# Mutating a nanobody against a Malikia DUF3297 protein

The target is a DUF3297 domain-containing protein from Malikia: MSDNRPALPDHLSIDPRSPHHVAAVFEHDIGILFNGKDRSDVCEYCISEGWVKVPAGKTVDRKGFPLLIKLKGQVEVFYR

The starting nanobody, numbered sequentially rather than by an antibody scheme: EVQLVESGGGLVQAGGSLRLSCVASGIIISNSILAWYRQPPGNERDWVATIPRGNRLYADSVKGRFTVSRDNAKNTLYLQMNSLEPEDTATYYCWDYINEIWGQGTLVTVSS

In silico complex, binder last:
């Protein structure tokens, strides 16, 4: 059986409401390096623009919903 | 009529383990993204772990000690917590990103 995993996109979000959500990619285990470090908390990335979004730690918005923060840096992605 | 109900919390000694459950009703969890958050006494809710479909995301503070998982047949999200520390003391909440609802929480107390 050939490897039929989809190419990892330039921009990917875990949020199914996002236009950058690609459900087929999430059928597989994805690794993300940010500035060379393997991160386990990346909710959205963009390789060409050089950023990731990660949970903001101890913050939620005014509606009580989880917040993300954007971190700028070098992004590499791969299937594990 | 979407509900998330957490259970499995309790008092445990440092170094111990607990498994939390979040039973969902009114939704099919395989169609959503679920997460665990925790709120230490007197503090804001902190992210712990998220399970999109087959991938798992963790806060750095729990990586290697906690495992998030789900059982689609039981419509249940789990959090296996090992090597517990007093700093893990919190009320643990389940969150559904799609329906934007919280569960009511289950208290975990880790004694030294």
């Amino acid at each position: 059986m050939s490897d039929n995993r989809p190419a990892l996109p330039d921009h990917l979000s875990i949020d199914p409401r996002s236009p950058h959500h690609v459900a087929a990619v999430f059928e597989h285990d994805i690794g993300i390096l940010f500035n060379g470090k393997d991160r386990s908390d990346v909710c959205e990335y963009c390789i060409s623009e050089g950023w990731v979004k990660v949970p903001a730690g101890k913050t939620v918005d005014r509606k009580g919903f989880p917040l993300l923060i954007k971190l700028k840096g070098q992004v590499e992605v791969f299937y594990r | 009529e979407v509900q998330l109900v957490e259970s499995g919390g309790g008092l445990v000694q440092a170094g111990g383990s607990l498994r939390l459950s979040c039973v969902a009703s009114g939704i099919i969890i395989s169609n959503s993204i679920l997460a665990w958050y925790r709120q230490p006494p007197g503090n804001e809710r902190d992210w712990v772990a998220t399970i999109p479909r087959g991938n798992r995301l963790y806060a750095d503070s729990v990586k290697g000690r906690f495992t998030v998982s789900r059982d689609n047949a039981k419509n249940t999200l789990y959090l296996q917590m090992n090597s517990l520390e007093p700093e893990d003391t919190a009320t643990y909440y389940c969150w559904d990103y799609i329906n934007e609802i919280w569960g009511q929480g289950t208290l975990v107390t880790v004694s030294s």

Every structure and every change in binding described here comes from computation, not from measurement.

## L57Y+Y97G

Is L57Y+Y97G tolerated without loss of affinity?

Result: No, predicted affinity drops. In the parent sequence, the best design so far, L57 in the CDR2 loop rests against target I14, S40 and C43, while Y97 in CDR3 grazes target R17. The mutant cannot be placed reliably on the target, and neither mutation can be blamed alone.

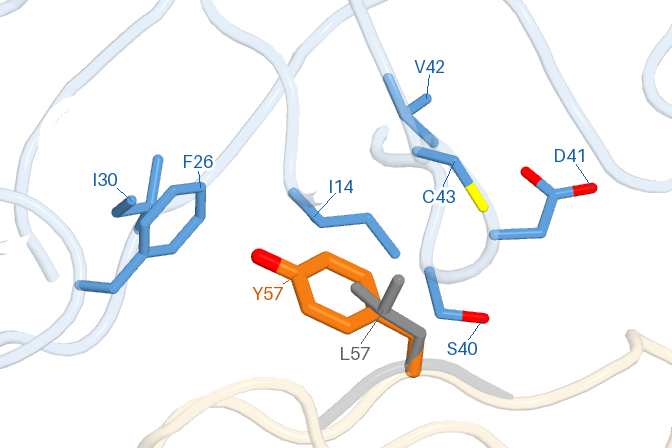
L57Y overlaid on the parent pose near target I14, S40 and C43, with the old side chain gray, the new one orange and target residues blue. In every panel, a dashed line is a polar contact in that particular model; the discussion ignores those that don't recur across predictions.

## W95E

Is complex formation favoured or disfavoured by W95E?

Result: Disfavoured, according to the prediction. W95 in CDR3 lies against target F65 and P66, and the mutant has no dependable pose. A charged glutamate is probably a poor substitute for a broad aromatic ring on this nonpolar patch.

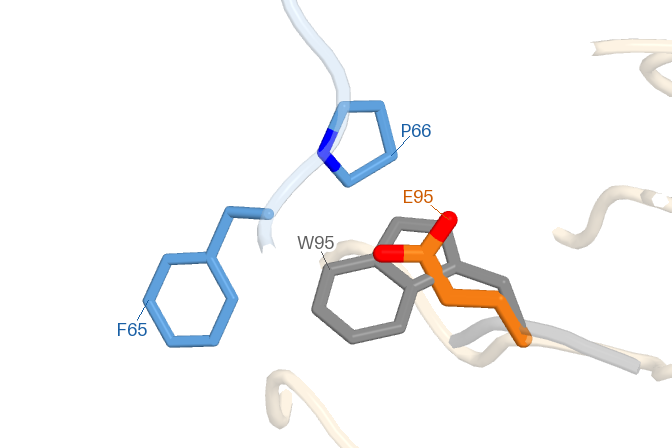
W95E overlaid on the parent pose, beside target F65 and P66.

## R56P

Is the R56P mutant predicted to be the better binder?

Result: No, it is predicted to be comparable, and is not kept. R56 in CDR2 only brushes target S40, and proline makes no lasting contact. The arginine side chain seems to contribute little, although the modelled pose changes, which complicates the comparison.

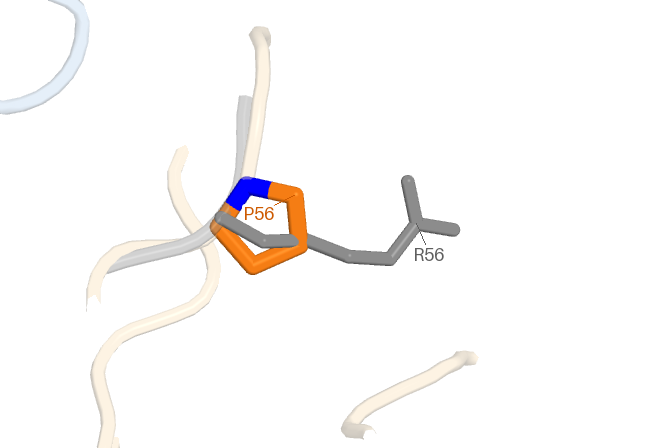
R56P, with the parent binder overlaid on the new pose.

## N55I+Y58S

Is the N55I+Y58S mutant going to bind the target worse?

Result: Yes, it is expected to bind worse. In CDR2, N55 skims target F26, H28, D29 and I30, while Y58 hydrogen-bonds through its backbone to target S40. No trustworthy pose emerges for the mutant, so the loss could stem from either position.

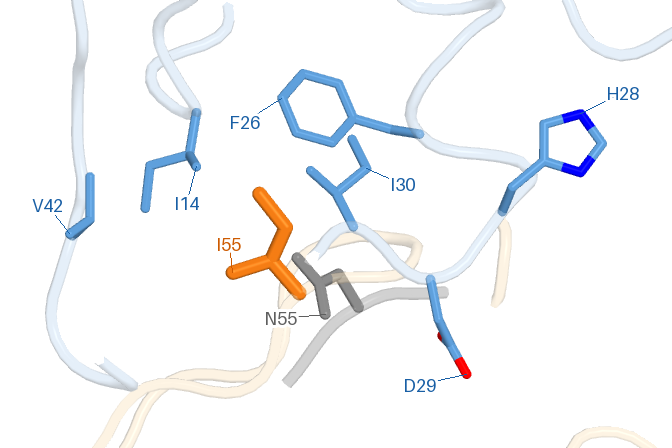
N55I beside target F26, H28, D29 and I30.

## T50Y

Does binding survive T50Y intact?

Result: No, predicted binding weakens. T50 in CDR2 makes only glancing contact with target I14, and the mutant's placement is uncertain. There may be too little room here for a tyrosine ring.

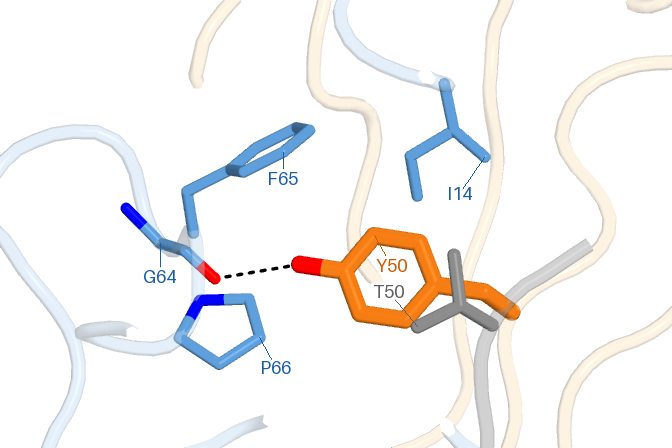
T50Y with target I14, G64, F65 and P66.

## E100Q

How would E100Q change the binder's engagement with the target?

Result: It weakens the modelled engagement. E100 in CDR3 forms a salt bridge with target R17 and leans on target F65, whereas the mutant finds no convincing pose. Glutamine is similar in size but neutral, which suggests that the negative charge matters in this parent.

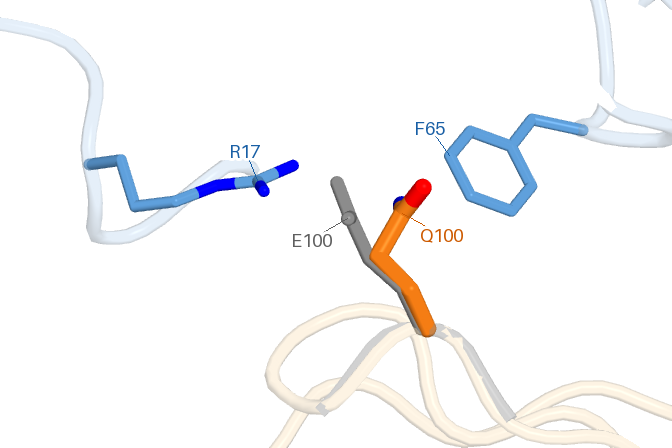
E100Q overlaid on the parent pose, near target R17 and F65.

## Y58L

Is Y58L tolerated with no cost in affinity?

Result: No, computed affinity falls. The binder's Y58 holds target S40 through backbone hydrogen bonds, and the mutant cannot be positioned with confidence. Leucine has the same backbone groups, so these contacts do not explain the loss.

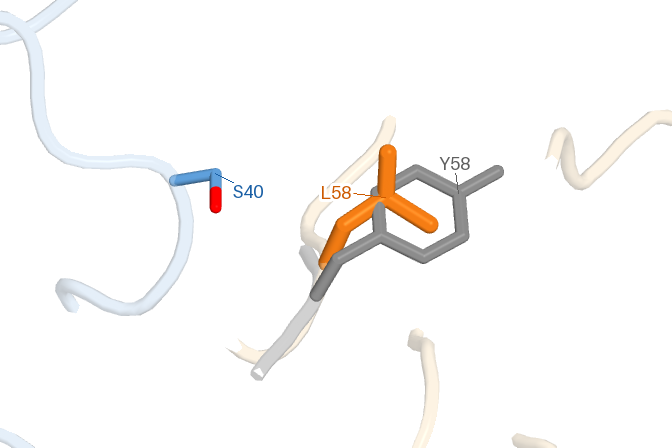
Y58L next to target S40.

## G54A+N55Y

Does G54A+N55Y favour or disfavour complex formation?

Result: Formation is predicted to be strongly favoured, and this mutant becomes the parent sequence. Binder A54 keeps glycine's backbone hydrogen bond with target F26 and adds packing against E27 and H28. Where binder N55 only skimmed the surface, Y55 nestles against target I14, F26, I30 and I32 and hydrogen-bonds to the V42 backbone.

Tyrosine plausibly suits this site because its ring covers nonpolar side chains while its hydroxyl can satisfy a polar backbone group. Nearby, binder R56 gains a backbone hydrogen bond to target D29 and binder L57 reaches target D41 and V42, though binder E44 leaves target K58.

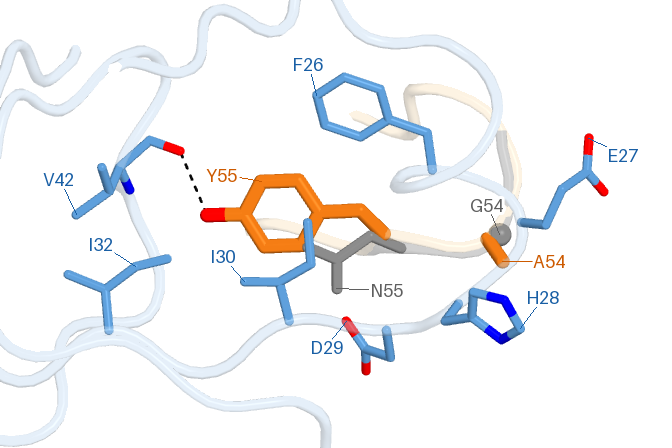
G54A+N55Y among target F26, E27, H28, I30, I32 and V42.

## P52L

Is the P52L mutant predicted to be the better binder?

Result: Yes, it is predicted to be better, and it becomes the parent sequence. P52 in CDR2 contacts target I14, while leucine spans both I14 and F26, probably covering the hydrophobic patch more fully. Binder Y37 and K63 gain hydrogen bonds to the backbones of target G64 and D38 respectively, and binder I33 loses touch with target I14.

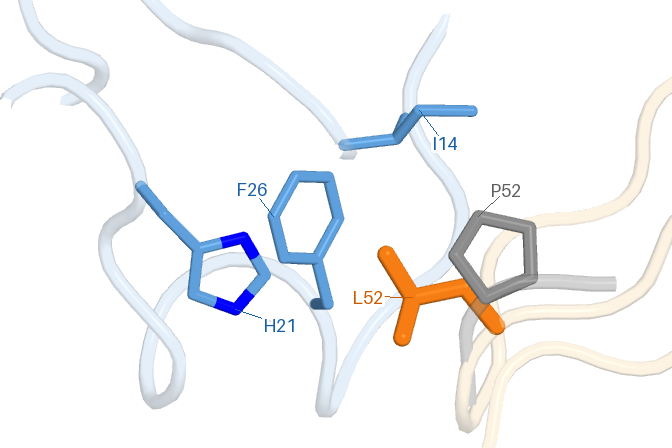
P52L with target I14, H21 and F26.

## L52N+A54N

Is the L52N+A54N mutant going to bind worse?

Result: Yes, far worse in the prediction. Binder N52 still touches target I14 and F26, and binder N54 adds a hydrogen bond to the target's E27 backbone, but binder R56 loses its bond to target D29. Burying a polar amide where leucine met nonpolar side chains is a likely cost, although the two mutations are not tested separately.

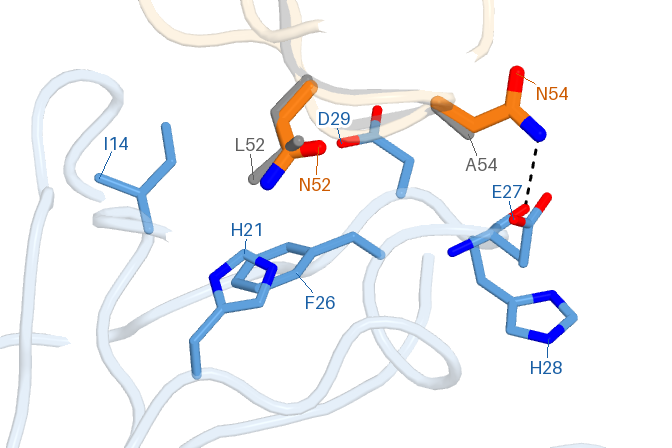
L52N+A54N near target I14, F26, E27 and D29.

## Y97K

Does binding come through Y97K intact?

Result: No, predicted binding weakens sharply. In the current parent sequence, Y97 hydrogen-bonds to target D15 and R17 and rests on F65. The lysine mutant has no reliable pose. It gives up the aromatic ring, and its positive charge may be repelled by target R17.

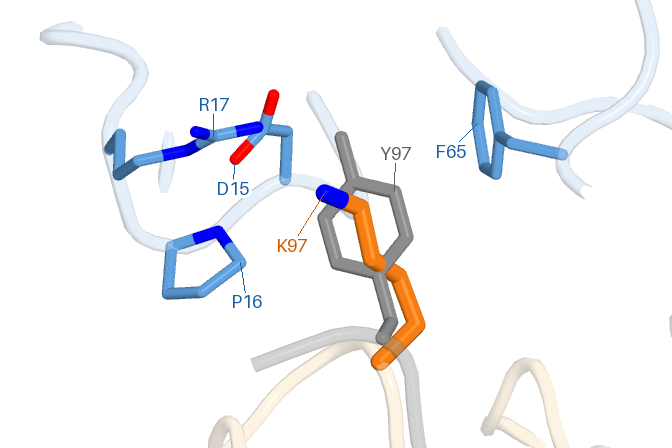
Y97K beside target D15, P16, R17 and F65.

## I33W+Y55M

How would I33W+Y55M alter engagement with the target?

Result: Predicted engagement is about unchanged, and the parent sequence stays. In CDR1, I33 touches target P16, whereas W33 also reaches I14 and D15. Binder M55 keeps target F26 and I30 but lacks tyrosine's contacts with I14, I32 and the V42 backbone. A gain at one position may offset a loss at the other.

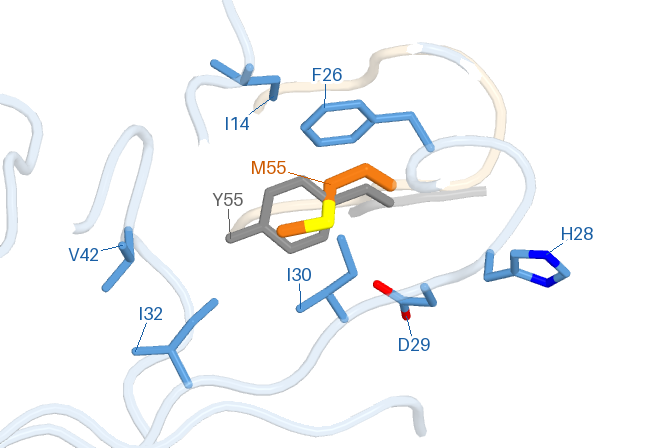
Y55M among target I14, F26, I30, I32 and V42.

## L52Y+A54H

Can the binder take L52Y+A54H without losing affinity?

Result: No, affinity is predicted to decline. Both positions keep their contacts, while Y52 adds a hydrogen bond to target H21 and H54 adds one to the target's E27 backbone. However, binder R56 loses target D29, binder L57 loses target V42 and C43, and binder D60 approaches the like-charged target D41. The bulkier pair may shift CDR2 out of its close fit.

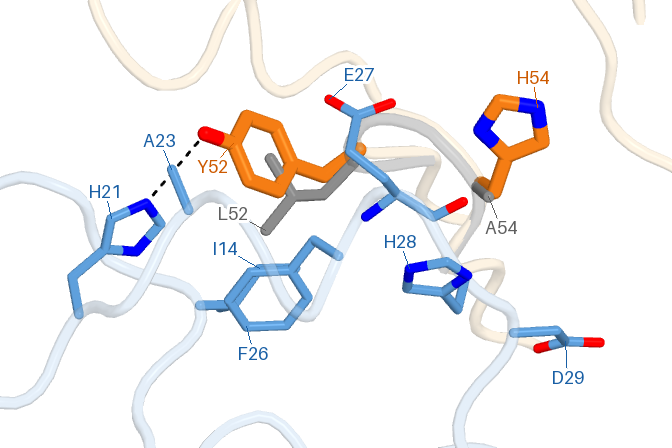
L52Y+A54H with target H21, F26, E27 and H28.

## L52F+E100D

Is complex formation favoured or disfavoured by L52F+E100D?

Result: Disfavoured, as modelled. Binder F52 adds target H21 to leucine's contacts with I14 and F26. Binder E100 only grazes target K63 in this parent, and D100 sits more firmly against it. These added contacts do not account for the decline, and either mutation could be responsible.

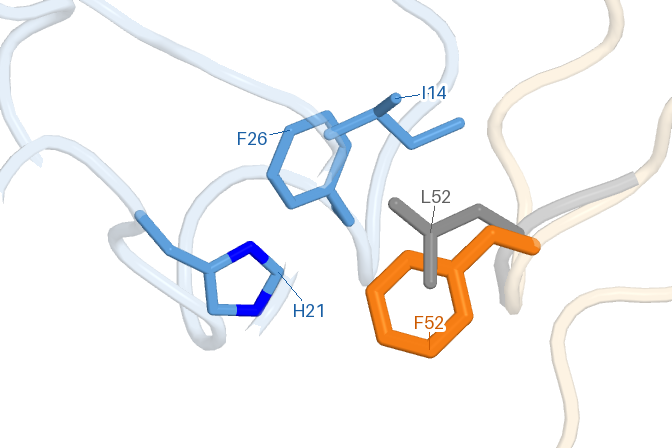
L52F beside target I14, H21 and F26.

## Y55N

Is the Y55N mutant predicted to bind better than its parent?

Result: No, it is predicted to be worse. Restoring asparagine gives up the packing against target I14, F26, I30 and I32 and the bond to V42, leaving only faint contacts. Binder L57 also loses target D41 and V42. This single reversal shows that Y55 contributes to predicted binding in its own right.

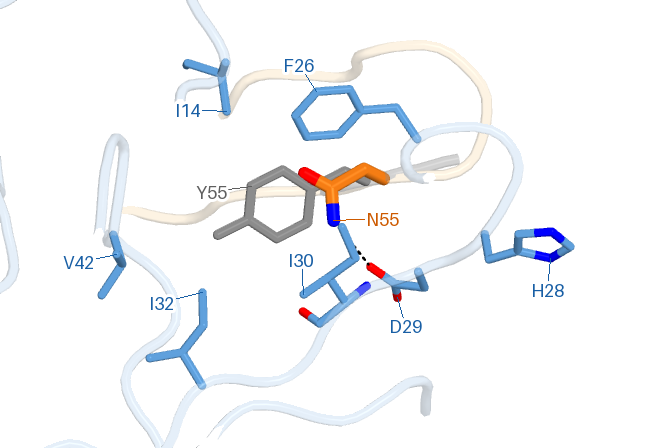
Y55N near target I14, F26, I30, I32 and V42.

## I33L+I98E

Is the I33L+I98E mutant going to bind the target worse?

Result: No, it is expected to bind better, and it becomes the parent sequence. Both of the binder's isoleucines lie against target P16. After the change, L33 meets target F65 instead, and E98 in CDR3 has no persistent partner. Leucine may fit the aromatic surface well and glutamate may suit an exposed position, but neither can be credited alone.

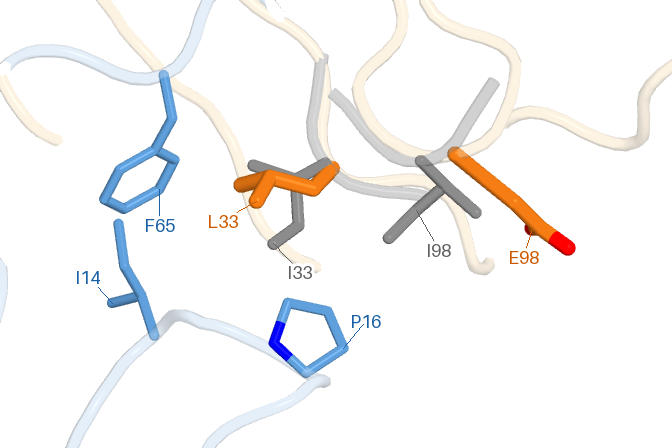
I33L+I98E with target I14, P16 and F65.

## A54V+Y97D

Does binding survive A54V+Y97D intact?

Result: No, computed binding weakens. Binder V54 keeps alanine's contacts. Binder D97 forms a salt bridge with target R17, but loses tyrosine's packing against P16, R17 and F65 and sits near the negative D15. Lost packing and repulsion may outweigh the bridge. Valine could also play a part, since neighbouring Y55 and R56 lose target I32 and D29 respectively.

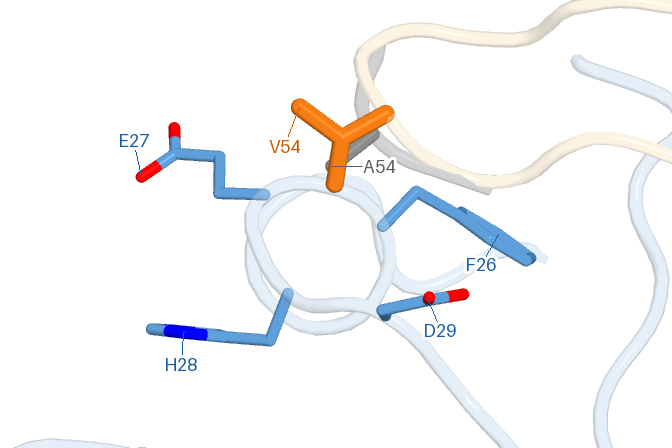
A54V beside target F26, E27, H28 and D29.

## Y58N

How would Y58N change the binder's engagement?

Result: It leaves modelled engagement about the same, and is not carried forward. Binder N58 retains the backbone hydrogen bonds with target S40 and adds one from its side chain, with no evident benefit. The contacts do not reveal why asparagine is tolerated here when leucine, in an earlier parent, is not.

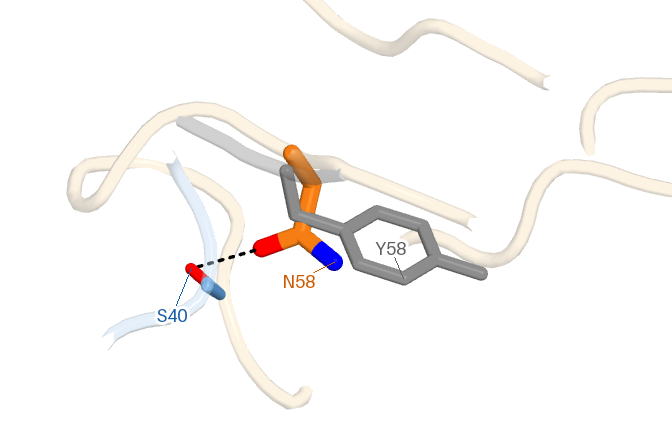
Y58N next to target S40.

## I33L+P52L+G54A+N55Y+I98E

The best design overall carries these mutations and is predicted to bind far better than the start: EVQLVESGGGLVQAGGSLRLSCVASGIIISNSLLAWYRQPPGNERDWVATILRAYRLYADSVKGRFTVSRDNAKNTLYLQMNSLEPEDTATYYCWDYENEIWGQGTLVTVSS

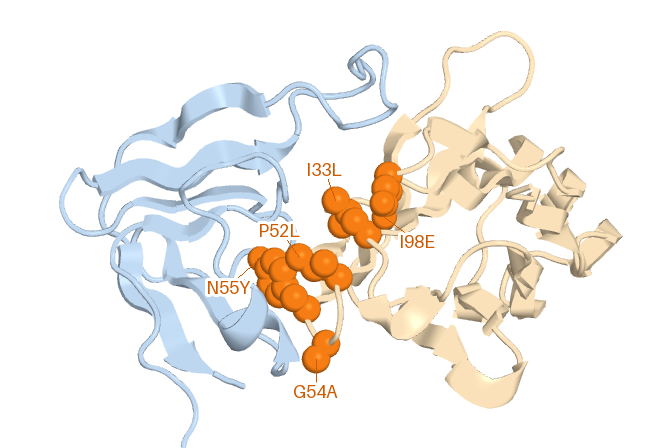
The final complex, with the target pale blue, the binder pale orange and side chains that differ from the start as orange spheres.

## What does this target want from a binder?

The predictions favour a CDR2 that covers the hydrophobic patch formed by target I14, F26, I30 and I32. Leucine at binder position 52 and tyrosine at 55 do this best among the residues tried, alongside a small alanine at 54. Backbone hydrogen bonds from binder positions 54, 56 and 58 fasten the loop to target F26, D29 and S40, and position 58 accepts tyrosine or asparagine.

Around target F65, the predictions favour aromatic side chains in CDR3: W95 for packing, and Y97 for both packing and hydrogen bonds to target D15 and R17. Binder L33 and E98 are favoured as a pair. Glutamate is preferred at binder position 100, where it pairs with target R17 at the start and target K63 in the final design.

The predictions argue against charged replacements for binder W95 or Y97, a neutral glutamine at 100, tyrosine at 50 and leucine at 58. They also disfavour polar or bulky pairs at 52 and 54, which add hydrogen bonds yet lower predicted affinity, possibly because they disturb the fit of the surrounding loop.